Researcher: The target is an ESAT-6-like protein from Nocardia, and the site is a largely helical surface on it.

Target sequence: MTDSYRVDLDELDDVSAQLKGFVQFLTESIANIQQRTSALQSQWSGESASAANDAFTKWLAGAQDVADGIETMRTAALSAKDRYNAAVATNLQMLGRTTGNPS

Starting minibinder, 87 residues in three helices: SVEEREKEVKELLEALEKRDEAAIEERFSNKDSSLYKIVEAFRKKGSIEFKGKSKEEIIKIVKERYRNLISSQLKDLEKDLLKAAKQ

Computed backbone of the complex, before any changes:
């Protein structure tokens, strides 16, 4: 029954680091898709090339939304850690506040 | 030609999907991978989303989430590129 809070912090740090690695993987996948799509598009001409560029631009905006969703998952993991750190900070504040309330 | 452009689009997206699916599967089977460690951490902590679920169910949920974050976006791109190929 010892150090359950410390173990939880380490696991939350591990989860956050693992989600960061997933964000890096997604970023690399986006770049790979951009390179391959650009190569494909460069072989086309006229309206086909223009429409392909529009399709990629739309996809890139959607990929940014996907990346934001992964960052939201990472932030949720860090929020649990922040709630623990906030509780620790509150306890230190309470100890320091034994000297007075400014009102 | 239109047929050649359509074939190029289908081959590109099939290759990308196969690469992403294989990478996802490898990461979930590799105990040193970040994704496998994420699943084990969530199962151990009993997060609300994963509470009461088996390891296999959690893996399925995370795989589906990766597909939605990567692979389903590729399906939308394929649809639009096939339309562009017909221009």
């Amino acid at each position: 029954m010892t150090d359950s809070y410390r173990v939880d912090l380490d696991e939350l740090d591990d989860v956050s680091a693992q989600l960061k690695g997933f964000v890096q993987f997604l970023t690399e996948s986006i770049a790979n898709i951009q390179q391959r799509t650009s190569a494909l598009q460069s072989q086309w001409s006229g309206e086909s090339a223009s429409a392909a560029n529009d399709a990629f631009t739309k996809w890139l905006a959607g990929a940014q939304d996907v990346a934001d969703g992964i960052e939201t998952m990472r932030t949720a993991a860090l929020s649990a850690k922040d709630r623990y750190n906030a509780a620790v900070a509150t306890n230190l504040q309470m100890l320091g506040r034994t000297t007075g309330n400014p009102s | 030609s239109v047929e050649e452009r359509e074939k190029e689009v289908k081959e590109l997206l099939e290759a990308l999907e196969k690469r992403d699916e294989a990478a996802i599967e490898e990461r979930f089977s590799n105990k040193d991978s970040s994704l496998y460690k994420i699943v084990e951490a969530f199962r151990k902590k009993g997060s609300i989303e994963f509470k009461g679920k088996s390891k296999e169910e959690i893996i399925k949920i995370v795989k589906e989430r990766y597909r939605n974050l990567i692979s389903s976006q590729l399906k939308d791109l394929e649809k639009d590129l096939l339309k562009a190929a017909k221009q």

How do the two meet?

Modeller: All the structures and binding effects here are computed predictions, not measurements. Binder helix 1 runs from target W44 and S48 past L40 and I33 to F25. Helix 2 lies by target Q18 and F22 and reaches an acidic stretch around E11. Helix 3 covers target F22, F25, W59 and the small residues A51 and A52.

Researcher: What happens in round 1, with V9→I in helix 1 and F42→M in helix 2?

Modeller: The pair is predicted to diminish binding, so the start remains the running best. Binder V9 rests against target W44, while binder F42 only grazes target V15. The variant has no reliable pose, and neither edit can be singled out.

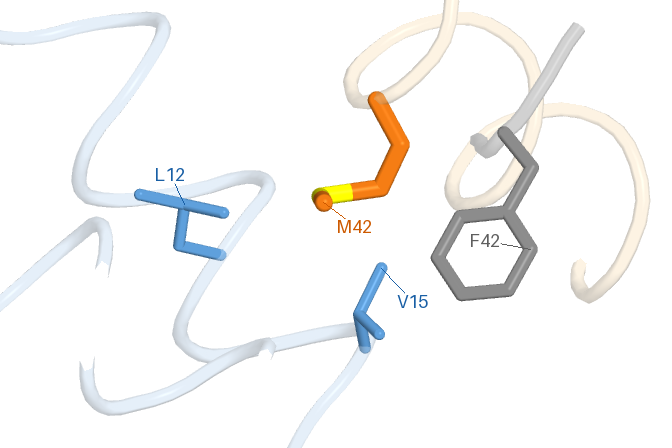
Binder F42→M on the earlier pose near target L12 and V15, with the old side chain gray, the new one orange and target residues blue. The close-ups each come from a single predicted structure, whose polar contacts are dashed; a bond that most other predictions lack is treated as absent in the text.

Researcher: Round 2 makes I38→D in helix 2. How does it fare?

Modeller: It is predicted to boost binding greatly and becomes the running best. Binder I38 lies against target Q18 and L19, whereas D38 sits by target A17. Binder K45 gains a salt bridge to target D13, binder S47 a hydrogen bond to target D14, and binder I48 a contact with target V7. The benefit may come from this region settling differently along the target, more than from the aspartate's own contact.

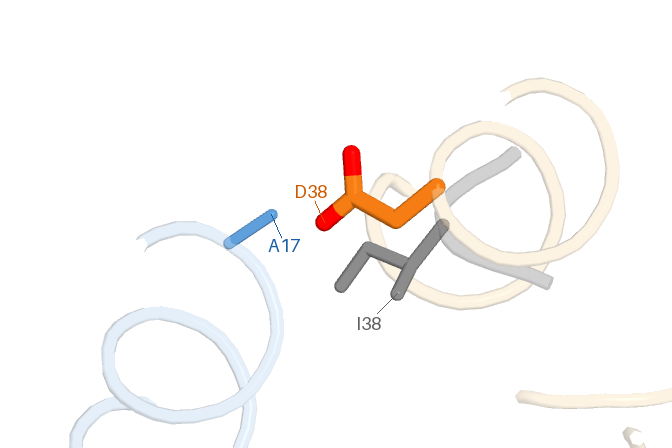
Binder I38→D beside target A17, with the old binder laid onto the new pose.

Researcher: And round 3, with Y66→I and A84→V in helix 3?

Modeller: That variant is a far poorer predicted binder and is dropped. Binder Y66 contacts target F22 and F25 and hydrogen-bonds to the backbone of G21 and F22. Binder A84 nestles against target A51 and A52. Both replacements branch close to the backbone, which may fit these helical positions badly, but there is no dependable pose to show it.

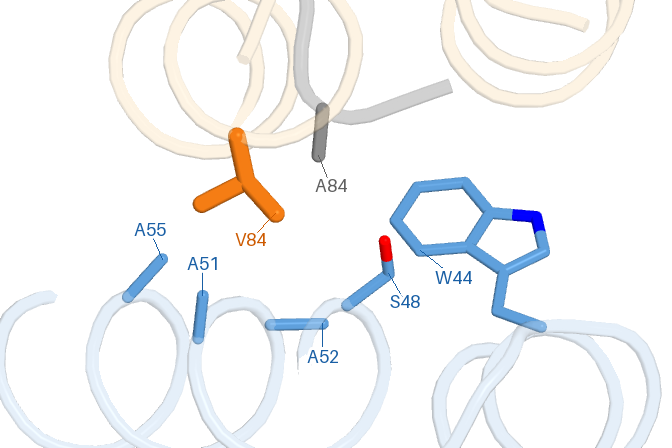
Binder A84→V among target W44, S48, A51, A52 and A55.

Researcher: What does Y66→M do alone in round 4?

Modeller: It is predicted to be deleterious, so Y66 stays. Methionine still touches target F22 and F25 but lacks tyrosine's hydrogen bonds to the target backbone. Binder I48 also loses its hold on target V7 and E11. Hydrophobic contact alone seems not to replace an aromatic ring carrying a hydroxyl.

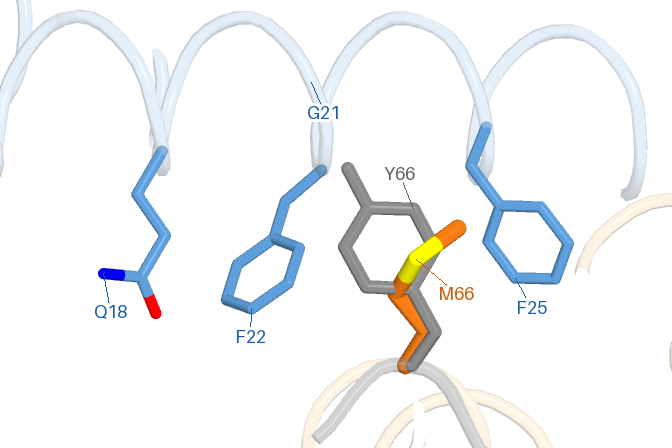
Binder Y66→M with target Q18, G21, F22 and F25.

Researcher: Round 5 puts L69→P into helix 3. What follows?

Modeller: The variant is expected to be a weaker binder and is set aside. Binder L69 brushes target L26, while P69 meets target F22. Helix 3 picks up contacts elsewhere, but helix 2 loses those with target D13, A17 and Q24. Proline interrupts a helix's backbone hydrogen bonding, so it may shift how the whole bundle sits.

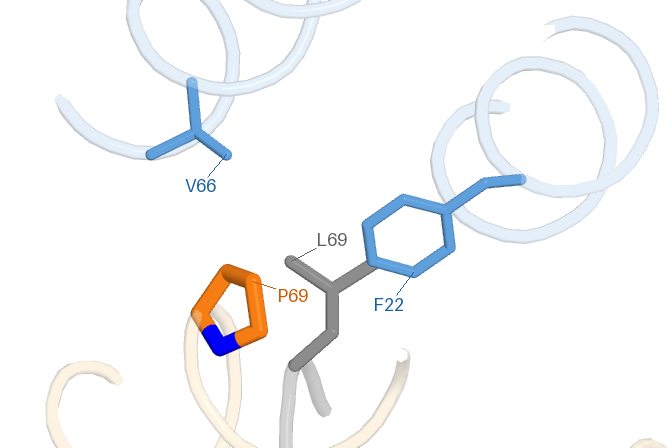
Binder L69→P near target F22 and V66, with the old binder laid onto the new pose.

Researcher: What about round 6, with E8→Q in helix 1 and D80→E in helix 3?

Modeller: Together they are predicted to be beneficial, and both join the running best. Binder Q8 keeps the glutamate's contact with target L40 and hydrogen bond to W44, and adds a hydrogen bond to target Q43. Binder residue 80 only skims target A55 either way. Removing the charge at position 8 may help, but the edits are not separated, so neither takes the credit.

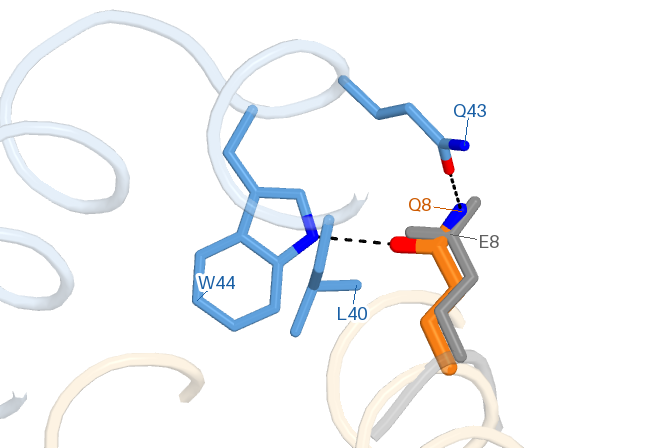
Binder E8→Q with target L40, Q43 and W44.

Researcher: Round 7 combines I24→R in helix 1 with Q73→F in helix 3. What is the result?

Modeller: The combination is predicted to diminish binding sharply and is not kept. Binder residue 24 stays against target F25. Binder F73 keeps the backbone hydrogen bond and packing with target W59, and also reaches target L26, A63 and V66. However, binder D20 loses its hydrogen bond to target S29, and binder K45 leaves target D10. The new charge or the bulky ring could be responsible; extra hydrophobic contact does not guarantee improvement.

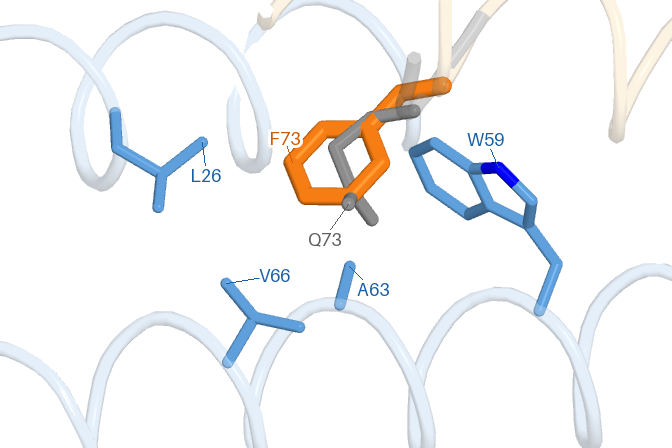
Binder Q73→F among target L26, W59, A63 and V66.

Researcher: How does A84→K fare in round 8?

Modeller: It is predicted to be strongly deleterious, so alanine stays. Binder A84 fits closely against target A51 and A52, and the lysine variant cannot be placed with confidence. A long, charged chain probably has no room there. A tight space would also fit the earlier variant carrying valine.

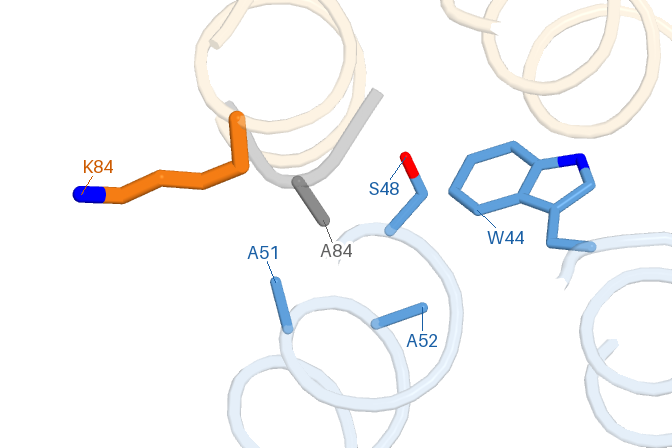
Binder A84→K on the earlier pose, with target W44, S48, A51 and A52.

Researcher: Round 9 brings R27→Q in helix 1 and E49→F in the loop after helix 2. What happens?

Modeller: This is expected to be a much weaker binder, and neither edit is kept. Binder R27 lies against target F25 and forms a salt bridge with target E28; glutamine keeps only the F25 contact. Binder residue 49 hardly reaches target Q18 in either form. The lost salt bridge is a plausible cause, though the loop edit may contribute.

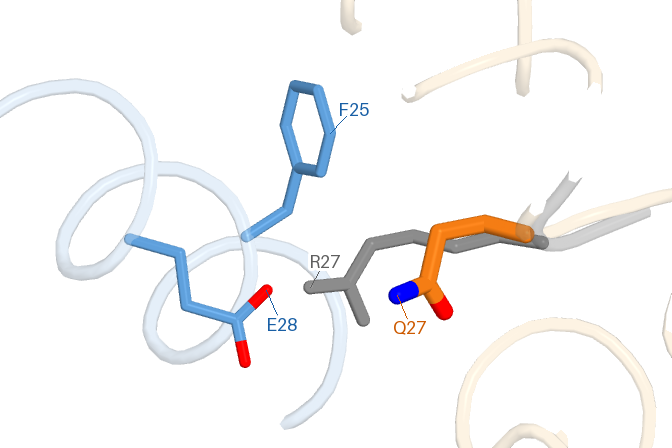
Binder R27→Q with target F25 and E28.

Researcher: And L35→E in helix 2, in round 10?

Modeller: It gives a better predicted binder, the new running best. By now binder L35 has no consistent target contact, and E35 merely grazes target G21. Binder S47 gains contact with target D10, but binder E49 comes near the like charge of target E11, and binder R19 loses a hydrogen bond to target N32. These mixed changes do not explain the gain.

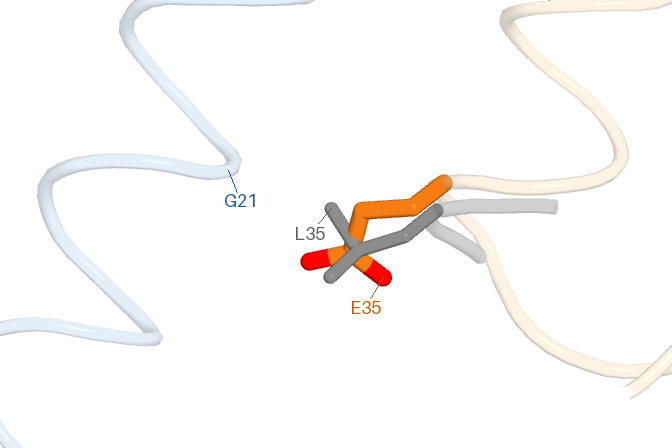
Binder L35→E near target G21.

Researcher: Round 11 makes R5→E, early in helix 1. What does that do?

Modeller: It is predicted to diminish binding greatly and is discarded. Binder R5 lies against target W44 and S48, and the variant has no trustworthy pose. Arginine's long chain and flat, positive tip can suit a tryptophan ring, a match that glutamate probably cannot supply.

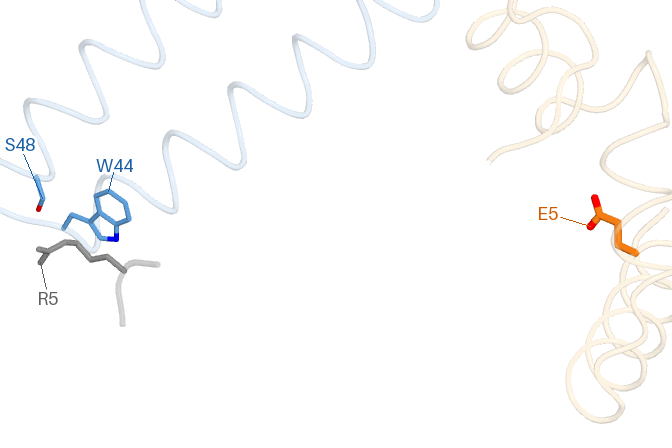
Binder R5→E on the earlier pose, beside target W44 and S48.

Researcher: What about R5→L in round 12?

Modeller: This too is a far poorer predicted binder, again without a reliable pose. Leucine brings no negative charge, so glutamate's charge is unlikely to be the whole explanation. Being hydrophobic appears insufficient to replace arginine against target W44 and S48.

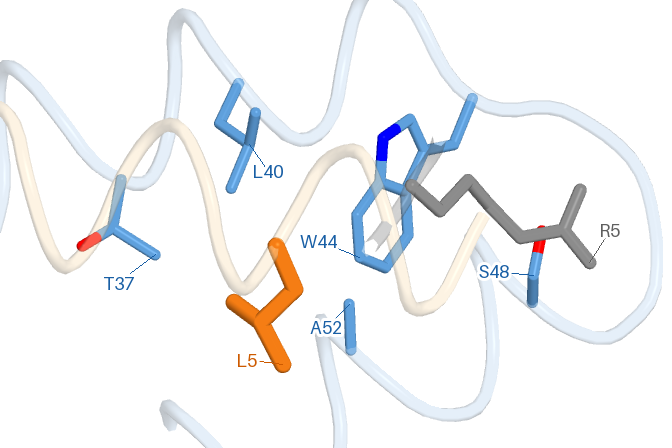
Binder R5→L on the earlier pose, with target T37, L40, W44, S48 and A52.

Researcher: And R5→A in round 13?

Modeller: It is predicted to be highly deleterious, so R5 stays. The pose is again uncertain. Alanine is too small to be a likely source of clashes, which suggests that these variants all miss what arginine provides at target W44 and S48.

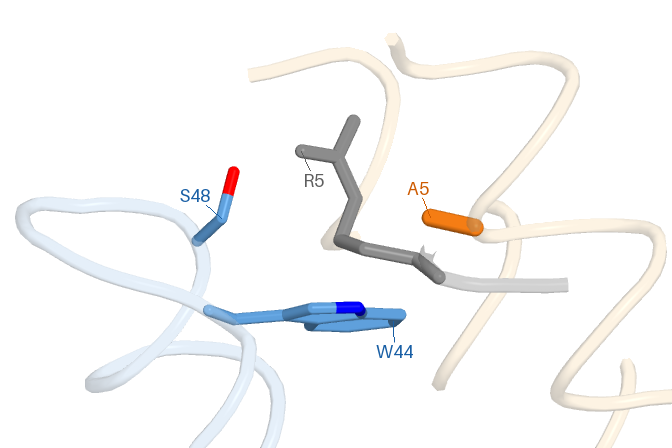
Binder R5→A with target W44 and S48.

Researcher: Round 14 makes R27→L by itself. How does it compare?

Modeller: It is expected to be a much weaker binder than the running best. Leucine preserves the contact with target F25 but cannot form the salt bridge to target E28. Farther away, binder K45, S47 and E49 lose interactions with the target's acidic stretch. As with glutamine, touching F25 seems insufficient without the positive charge.

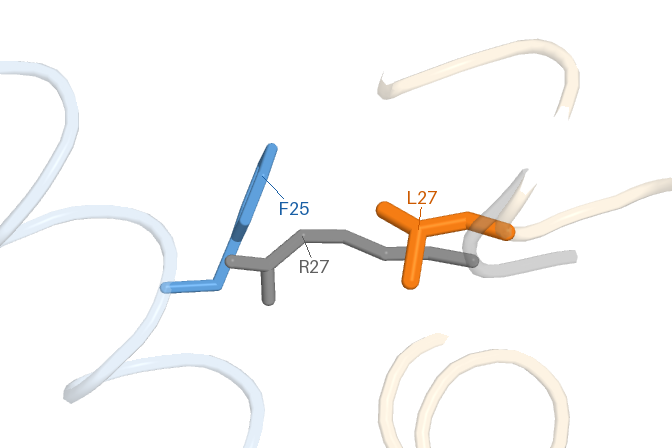
Binder R27→L beside target F25, with the old binder laid onto the new pose.

Researcher: What does F42→L do in round 15?

Modeller: It is predicted to diminish binding, so F42 is retained. In the running best, this binder ring spans target D14, A17 and Q18, whereas leucine reaches only D14. The neighbouring binder loop also loses interactions with target D10 and E11. The broad ring may help seat both helix 2 and that loop.

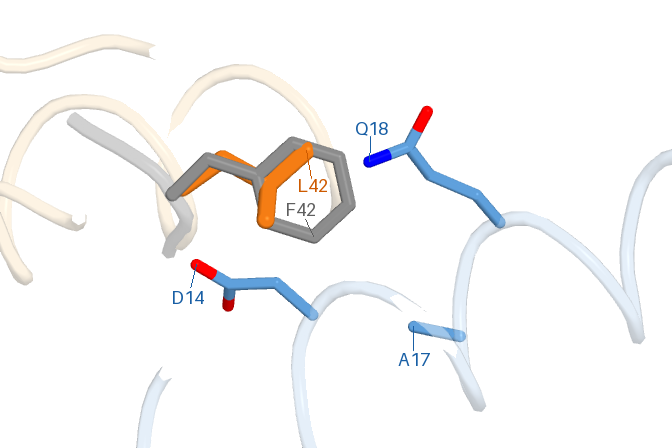
Binder F42→L with target D14, A17 and Q18.

Researcher: Round 16 pairs R5→A with L16→W, both in helix 1. What comes of it?

Modeller: It is a poorer predicted binder and is not carried forward. Binder A5 touches target W44 but loses S48. Binder L16 contacts target I33 and R36, while W16 keeps I33, reaches target W59 and hydrogen-bonds to target S29. The setback is smaller than with R5→A alone, so tryptophan may partly compensate, though its effect alongside R5 is unknown.

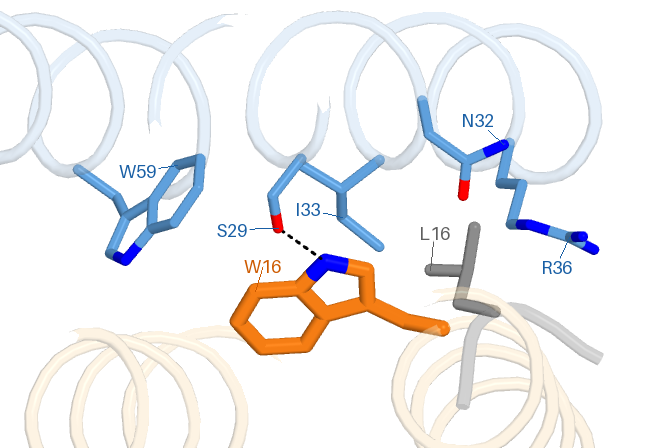
Binder L16→W among target S29, N32, I33, R36 and W59.

Researcher: And round 17, with Q8→T and the loop edit G46→K?

Modeller: The pair is predicted to be neutral, leaving the running best unchanged. Binder T8 stays against target L40 but gives up the hydrogen bonds to target Q43 and W44. Binder residue 46 has no stable target contact in either form. Those bonds may be dispensable, or offset by changes such as a new one from binder E49 to target Q18.

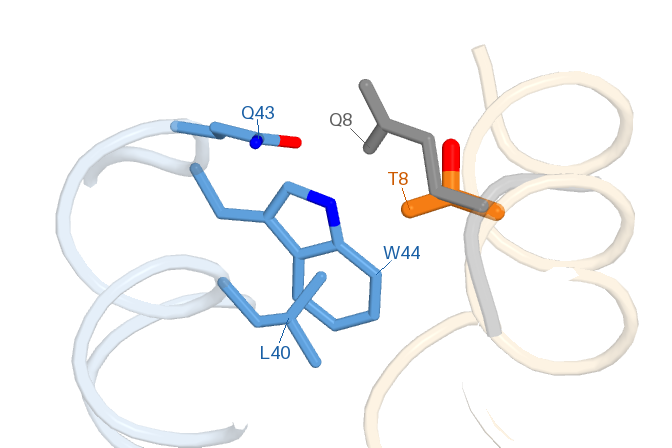
Binder Q8→T with target L40, Q43 and W44.

Researcher: Round 18 has Q8→M and, at the binder's C-terminus, Q87→I. What is the effect?

Modeller: This is expected to be about as strong a binder, and is not adopted. Binder M8 lies against target L40, Q43 and W44 without glutamine's hydrogen bonds, again suggesting that they are optional. Binder I87 keeps the contacts with target E47 and S48 but loses A51.

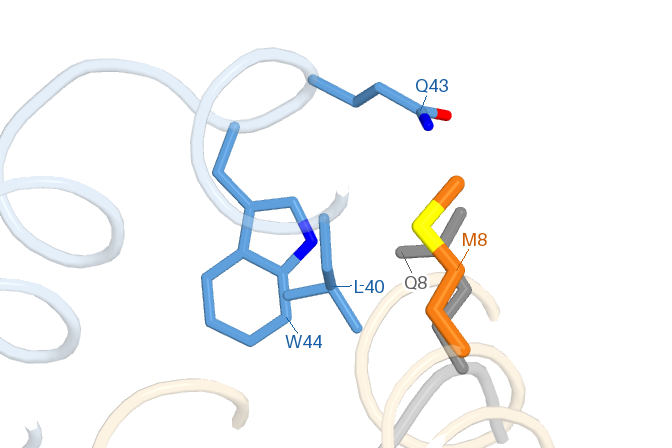
Binder Q8→M with target L40, Q43 and W44.

Researcher: What about A85→S in helix 3, in round 19?

Modeller: It is predicted to be neutral, and A85 stays. Both side chains rest against target W44, so serine seems small enough to fit, with no evident benefit from its hydroxyl.

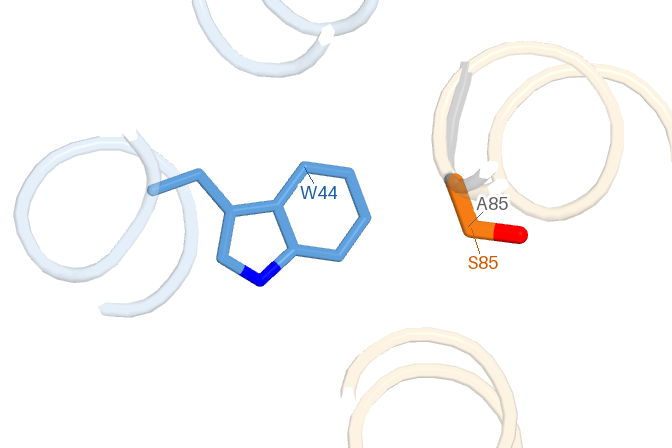
Binder A85→S beside target W44.

Researcher: Which design is best overall?

Modeller: The round 10 design, carrying E8→Q, L35→E, I38→D and D80→E. It is a far better predicted binder than the start, and its interface is modelled with confidence.

Its sequence: SVEEREKQVKELLEALEKRDEAAIEERFSNKDSSEYKDVEAFRKKGSIEFKGKSKEEIIKIVKERYRNLISSQLKDLEKELLKAAKQ

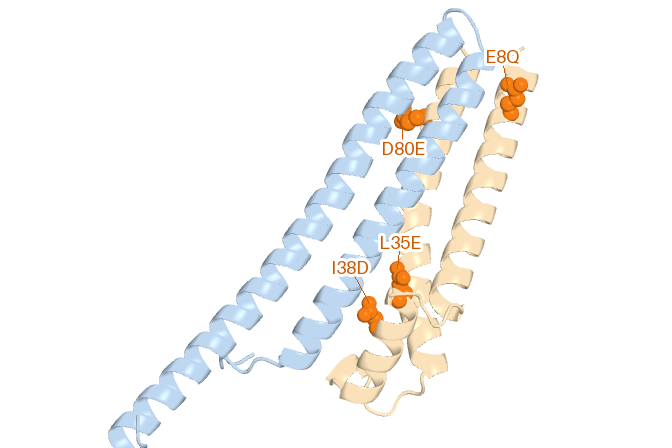
The whole final complex, with the target pale blue, the binder pale orange and side chains that differ from the start as orange spheres.

Researcher: So what does this target want from a binder?

Modeller: The predictions favor arginine at binder position 5, against target W44 and S48, and at 27, against target F25 and E28. They favor aromatic rings at binder 42 and 66: phenylalanine across target D14, A17 and Q18, and tyrosine by target G21, F22 and F25. Binder 84 is best left small, facing target A51 and A52. Binder leucines 12, 16, 69, 74, 77 and 81 line the modelled interface, while binder K45 and S47 meet the target's acidic stretch, though most of these are never varied.

Acidic residues are favored over the original hydrophobic ones at binder 35 and 38, probably for indirect reasons. Binder 8 appears to accept several uncharged side chains, although it only changes alongside other edits, and 85 accepts alanine or serine. The predictions argue against replacing either arginine, removing the rings at 42 and 66, enlarging 84, or putting proline into helix 3 at 69.